# An antibody Fv against a PadR domain, side chain by side chain

The surface this antibody covers has a helical face, mixing aromatic, aliphatic and polar side chains, and beside it an arginine-rich loop that runs into a strand. It belongs to a transcription regulator PadR N-terminal domain-containing protein from Gemmatimonadaceae.

Target: MPNTANELQEPAEYLPLSPQDFQVLMVLFDQPLHGYGIVKAASDGSSKPVLDLGSLYRIISRLIKRGLIQAAPVEQPSSKRQRRYYRATDLGKRVARAEAVRLRELLRSKQAELLWEKP

Starting Fv: VH: QVQLQQSGPGLVKPSQTLSLTCGISGDSIKNDKVFWNWLRQSPSRGLEWLGRTYVHTSGTNDYAVSMKSRITINPDTSRNQFSLQLNSVTPEDTAVYYCARYSFFDGDIHAIAADVWGRGTLVTVSS VL: QSVLTQPPSASGTPGQRVTISCSGSSSNIENYVFNWYQQVPGKPPKLLIYYNDERPSGVSDRFSGSKSGTSASLAISGLQSEDEADYYCEAGGIEDISIVFGGGTKLTVL

Folding the sequences together gives this model.
Amino acid sequence: MPNTANELQEPAEYLPLSPQDFQVLMVLFDQPLHGYGIVKAASDGSSKPVLDLGSLYRIISRLIKRGLIQAAPVEQPSSKRQRRYYRATDLGKRVARAEAVRLRELLRSKQAELLWEKP
Amino acid sequence: QVQLQQSGPGLVKPSQTLSLTCGISGDSIKNDKVFWNWLRQSPSRGLEWLGRTYVHTSGTNDYAVSMKSRITINPDTSRNQFSLQLNSVTPEDTAVYYCARYSFFDGDIHAIAADVWGRGTLVTVSS
Amino acid sequence: QSVLTQPPSASGTPGQRVTISCSGSSSNIENYVFNWYQQVPGKPPKLLIYYNDERPSGVSDRFSGSKSGTSASLAISGLQSEDEADYYCEAGGIEDISIVFGGGTKLTVL
């Protein structure tokens, strides 16, 4: 049975993601980006944590090892140094969706409703 | 101008702990575009990377697999310095020890290289 | 352990071009990035080349780097007596967060 093990990998086995891992996976969900582009996109998507190059280095290494992202060829001007781009894998996209669902359900809980109430 | 000033004893007895300190001037240990590293150099093994610390967000460390059981790198943000501790030393740990800044060039996580080095500290392990 | 192999020595005469090789043993190296360092006796290493072929500010354009597959090369054109030094290649990949140095090449200017 070819590739059955990969097709049977459950996204839930990867959850929860750290906030930064989820952030990187989200910005790569629908587009390839290089390192600086990932940092910039993550900043635009939130007023909260800012990704820096040292943290991104470790996050990218971890996400590649887990098979959630991969290197992606992207057209670049030949007159400039070719930057490495990354994209989410099919597994990475499924994991990102599962984490989004997990967080949405957590925020819809009765306990979370208390957090939105005024004192 | 960024400079790294190393200090520590040059002679350590076998089974003791080697301790070195690297002071940073002209840069901050919290710089989010660099890693702070320890390396060593000996005639028998050449240049070896020992480990690094990154202080900005998590203070997490990476160590060479061969060193993980004996090494600790400690940042000290209040003094703008970082230290190396290597436990249970033997004569095979005799080397010139360097601290170095590895910088990310061009905003690229793949373009990382040691652009600033300390002067080196010869540490001899002998009884 | 990854190994980077350099010739132990190289030589040339003033004005010549000399190349120093650095060979990795792994076949899976799309993530390998090579750096080169010069070390004059009694001093720490100095960065010459980063990211395979880039020169940091202040490094002469007589120094150039290249990468082909699992191998890297440092070229020194217009050889000068002050180029006499040890030269080290360094490689690492983001996937395994490791840094490995070659054994070094002693360059003699005849």

Every structure here is a prediction, and every outcome is computed from those structures, with no experiment behind it. Antibody residues are marked VH or VL and numbered sequentially along each chain; unmarked residues are the target's. Each mutant is built on, and compared with, the running best.

## The arginine loop

The first mutant changes D to Q at VH position 108 and N to Q at VL position 31, and scores below the starting design. In CDR-H3, VH Q108 reaches R83 and the backbone of R84 but gives up the aspartate's salt bridge to R81. VL Q31 loses a backbone hydrogen bond involving R84, and VH D106 and VL Y51 no longer rest against R81. A looser grip on this loop may explain the drop.

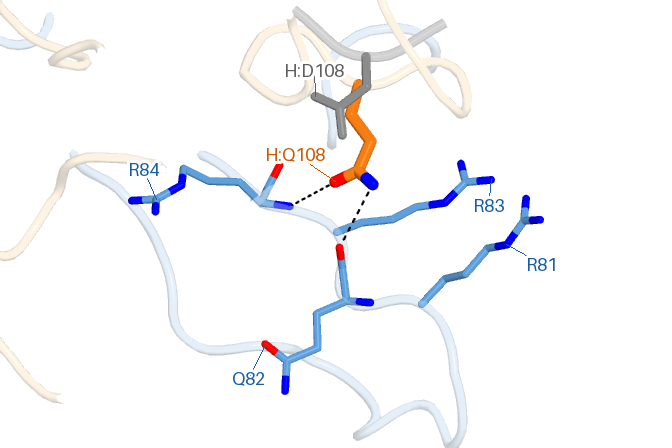
VH D to Q at position 108 beside target R81 to R84, with the old side chain gray, the new one orange and the target blue. These views use one predicted model apiece and draw its polar contacts as dashes; the text counts only contacts that most of the models share.

With D to Y at VH position 106 and N to D at VL position 31, predicted affinity decreases sharply. VH D106 has a salt bridge to R81 and a backbone hydrogen bond with R83, and tyrosine cannot supply its charge. The mutant yields no reliable model of the complex, however, so contacts cannot settle the cause.

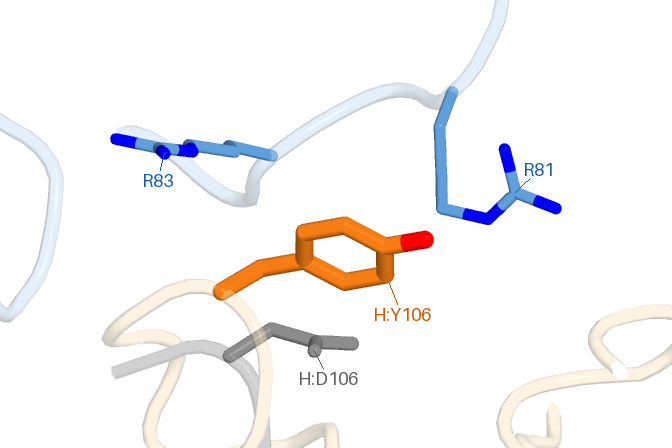
VH D to Y at position 106, with target R81 and R83.

Pairing D to H at VH position 106 with Y to F at VL position 32 gives a predicted loss. The histidine still lies against R81, but the salt bridge and the bond with R83 disappear. VL position 32 goes from no steady contact to merely grazing R84, so the missing acid is the likelier cause.

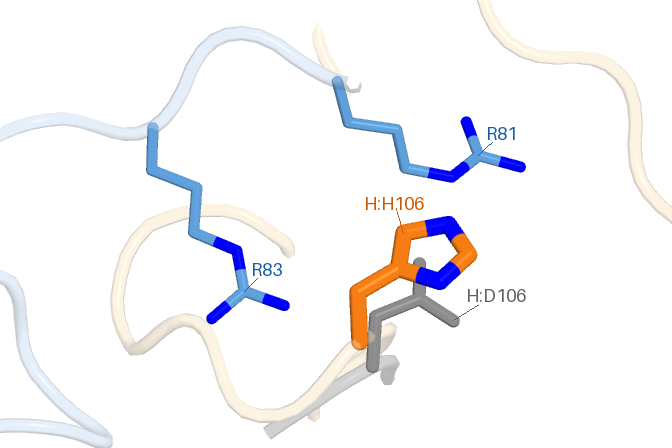
VH D to H at position 106, with target R81 and R83.

## The helical face

Changing F to H at VH position 104 and I to D at VL position 94 leaves the score about level. VH F104 covers L53, G54 and Y57, whereas histidine hydrogen-bonds to Y57. VL D94 drops the isoleucine's contacts with Y57, I60 and S61. New packing, VH Y54 against L53 and VH I109 against Y36, may compensate.

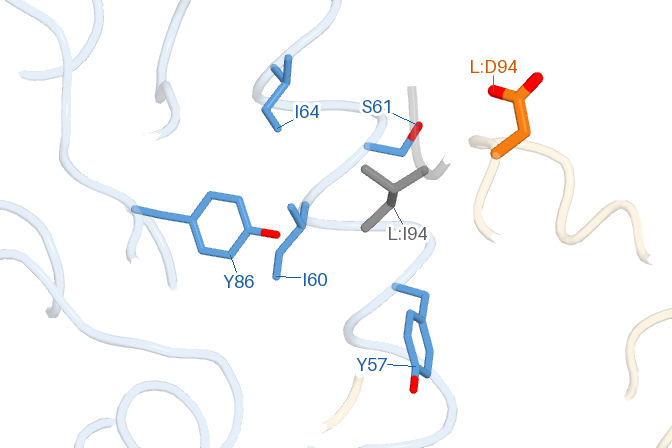
VL I to D at position 94, with target Y57, I60, S61, I64 and Y86.

I to L at VH position 109, together with G to V at VL position 93, makes little difference to predicted affinity. Leucine keeps the isoleucine's contacts with L53, L56 and Y57 and adds G35, as suits a similarly hydrophobic side chain. VL V93 only brushes Y57 and R84, while VL I97 slips off Y57.

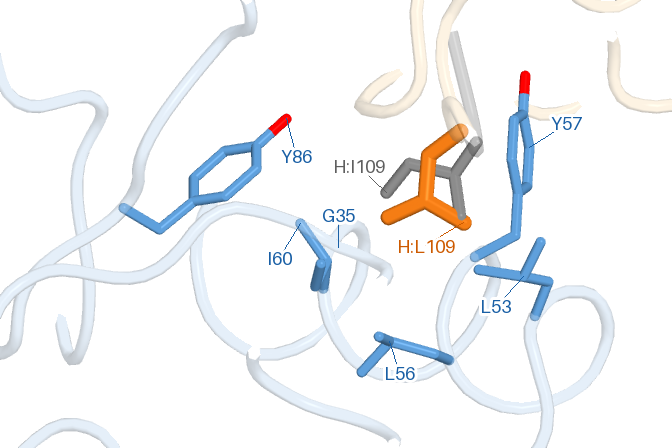
VH I to L at position 109, with target G35, L53, L56, Y57, I60 and Y86.

## The rim of the interface

A mutant with T to G at VH position 57 and E to D at VL position 54 scores about the same as the running best. Both original residues touch the target only lightly. VL D54 forms a salt bridge with R81, but VH G57 has no steady contact and VH Y54 stops packing against D52. These changes may cancel, or simply matter little.

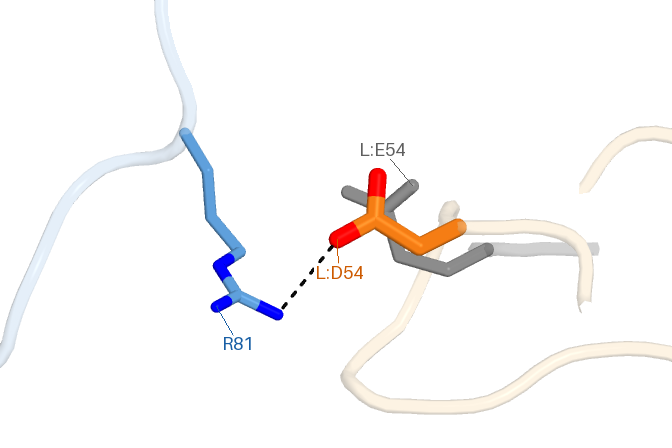
VL E to D at position 54, with target R81.

Predicted binding is also essentially unchanged by Y to H at VL position 32 and E to N at VL position 54. The first position stays clear of the target and the second still skims R81. VL E95 gains packing and a hydrogen bond with Y86, to no evident benefit. The starting design remains the running best.

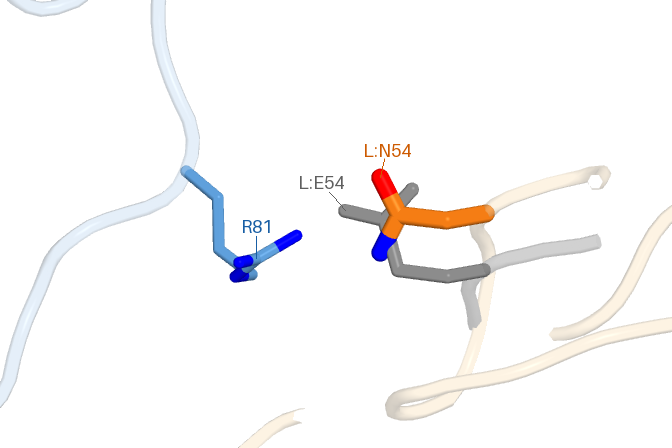
VL E to N at position 54, with target R81.

## Between Y57, R84 and Y86

N to R at VL position 31 and G to R at VL position 92 are together predicted to improve binding, and both are carried forward. In CDR-L3, VL R92 lies against Y57, where glycine had no steady contact; a long arginine side chain can suit an aromatic ring. VL R31 trades its backbone hydrogen bond for a like charge near R84, which looks unfavorable. Elsewhere, VH T57 bonds to D52, VH D108 meets R83 and VL E95 meets R84, while VH I109 leaves L53. Neither arginine can be credited alone.

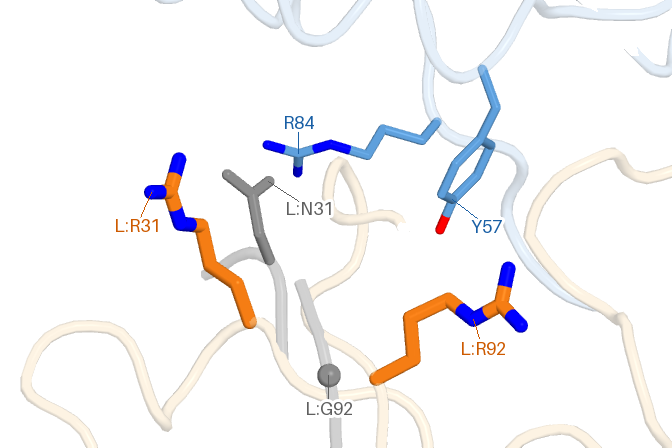
VL N to R at position 31 and G to R at position 92, with target Y57 and R84.

With H to D at VH position 110 and I to E at VL position 94, predicted affinity increases, making this the running best. VH D110 keeps the histidine's hydrogen bond to Y86 and now packs against that ring instead of R84. VL I94, by now touching Y57 and R84, gives way to a glutamate with no steady contact. Extra negative charge may suit this arginine-rich neighborhood, but the binder also shifts: VH F35 gains packing with Y57 and R58, and VH D106 loses packing with R81 and its bond with R83.

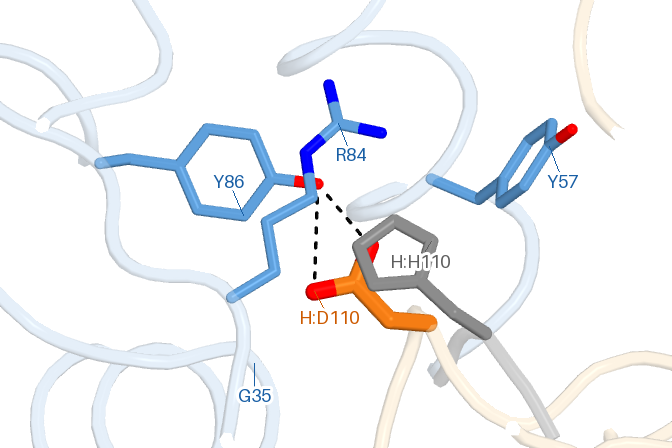
VH H to D at position 110, with target G35, Y57, R84 and Y86.

## Where the heavy chain meets the helices

G to I at VH position 107 plus I to Y at VH position 112 brings a large predicted loss. VH G107 sits lightly against Y36, V39 and L53, and VH I112 rests on Y57. Larger side chains might crowd the helices or distort CDR-H3, but no dependable binding pose emerges to test that idea.

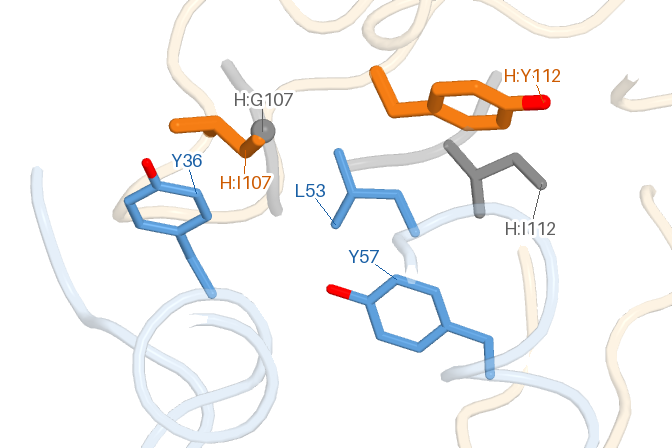
VH G to I at position 107 and I to Y at position 112, with target Y36, L53 and Y57.

The combination of R to V at VH position 52 and D to L at VH position 110 scores far below the running best. VH R52 lies against Y57, which a short valine may not reach. Leucine, unlike histidine or aspartate, cannot hydrogen-bond to Y86 through its side chain. With the binder's placement uncertain, both explanations remain guesses.

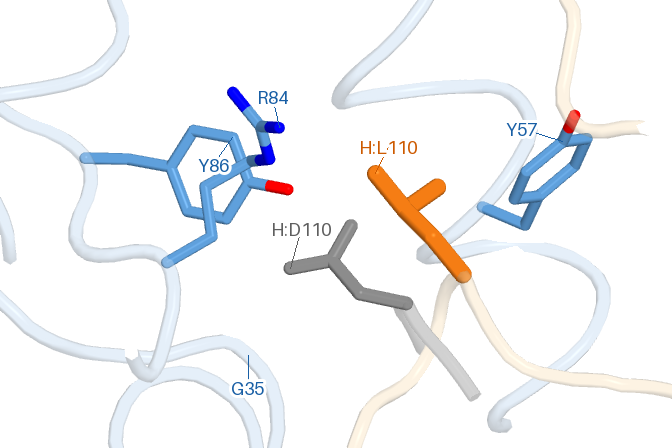
VH D to L at position 110, with target G35, Y57, R84 and Y86.

I to V at VH position 109 with D to L at VL position 96 gives a predicted gain, and both mutations are kept. The smaller VH V109 retains G35, L56 and I60 but releases Y57. VL D96 has a salt bridge to R84, a backbone bond with S61 and contact with I64; leucine instead packs against Y57, I64 and Y86, with a backbone bond to Y57. VL E95 picks up a backbone bond with S61. Filling this nonpolar patch plausibly outweighs the lost salt bridge, though the two mutations are not separated.

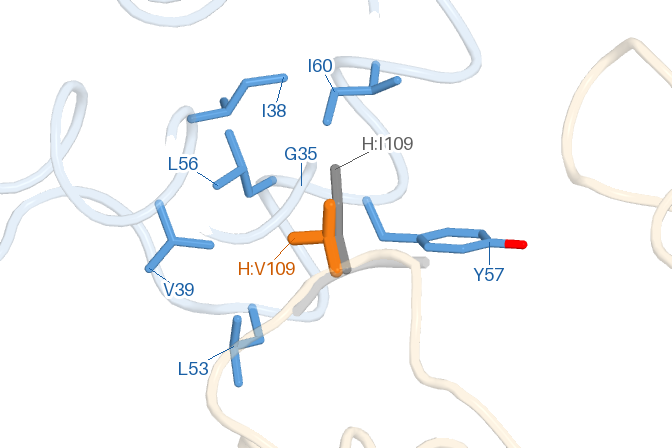
VH I to V at position 109, with target G35, L56, Y57, I60 and their neighbors.

## Aromatic contacts on loop and helix

D to V at VH position 106 and Y to N at VL position 32 are predicted to impair binding severely. By this stage VH D106 only grazes Y36 and R81, and valine packs against R81. VL Y32, however, now lies against R84, which asparagine scarcely reaches. VH D110 gains a salt bridge to R84, but heavy-chain contacts with D52, L53 and S55 vanish. The lost ring, the lost charge or both could be responsible.

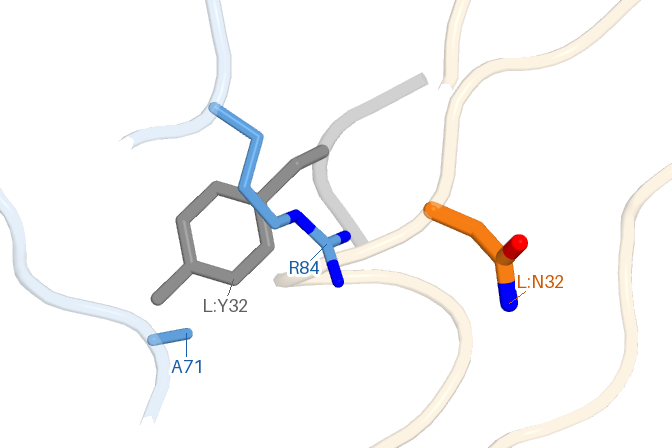
VL Y to N at position 32, with target A71 and R84.

For F to M at VH position 104 with I to Q at VL position 97, predicted affinity decreases steeply. Methionine keeps L53 but loses G54 and Y57, and VL position 97 moves from S61 to R58. The binder shifts, gaining CDR-H3 contacts with R81 and R83 while shedding others with D52 and S55. Since histidine at VH position 104 was tolerated in an earlier pairing, a flat ring that reaches Y57 may be what matters.

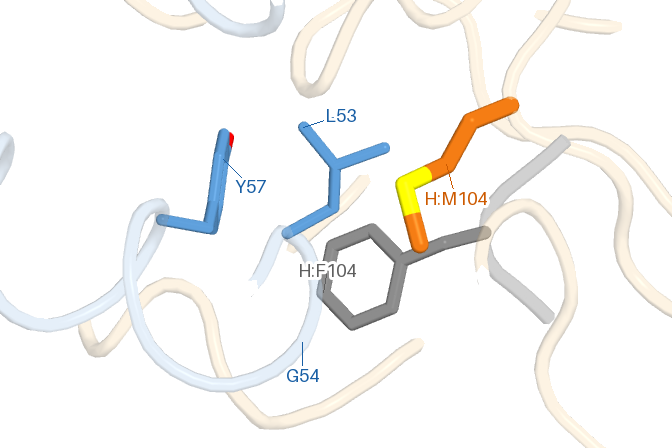
VH F to M at position 104, with target L53, G54 and Y57.

## What this surface favors

The best design carries VH V109 and D110 with VL R31, R92, E94 and L96. It scores far above the start, and its interface is predicted with confidence.

Final Fv: VH: QVQLQQSGPGLVKPSQTLSLTCGISGDSIKNDKVFWNWLRQSPSRGLEWLGRTYVHTSGTNDYAVSMKSRITINPDTSRNQFSLQLNSVTPEDTAVYYCARYSFFDGDVDAIAADVWGRGTLVTVSS VL: QSVLTQPPSASGTPGQRVTISCSGSSSNIERYVFNWYQQVPGKPPKLLIYYNDERPSGVSDRFSGSKSGTSASLAISGLQSEDEADYYCEARGEELISIVFGGGTKLTVL

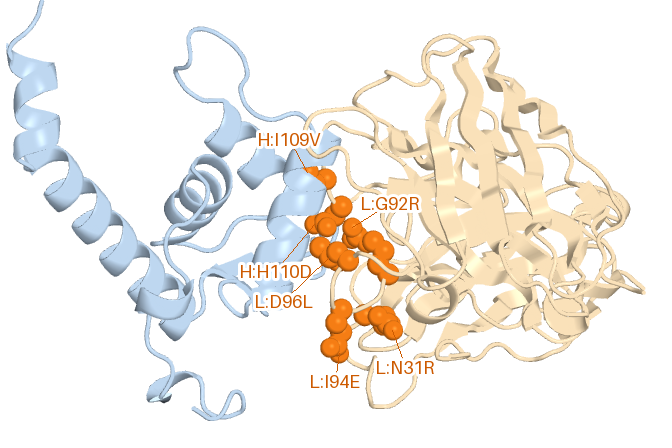
The final complex, with the target pale blue, the binder pale orange and side chains that differ from the start as orange spheres.

The predictions favor surrounding Y57 with rings and long side chains: VH F35 and F104, and VL R92 and L96. Nonpolar patches suit aliphatic residues, with VH V109 against G35, L56 and I60, and VL L96 reaching I64 and Y86. For the Y86 hydroxyl, they favor a hydrogen-bonding partner such as VH D110.

Around that center, VH Y54, T57 and T60 hydrogen-bond to D52, S55 and R58, respectively. VH D62 and VL E54 form salt bridges with R58 and R81, and VL Y32 and Y51 lie against the arginine loop.

The predictions disfavor replacing VH D106, enlarging VH positions 107 and 112 together, putting a hydrophobe at VH position 110, or losing the rings at VH position 104 and VL position 32. Every mutation comes paired with another, so these are leads about individual positions, still to be tested singly.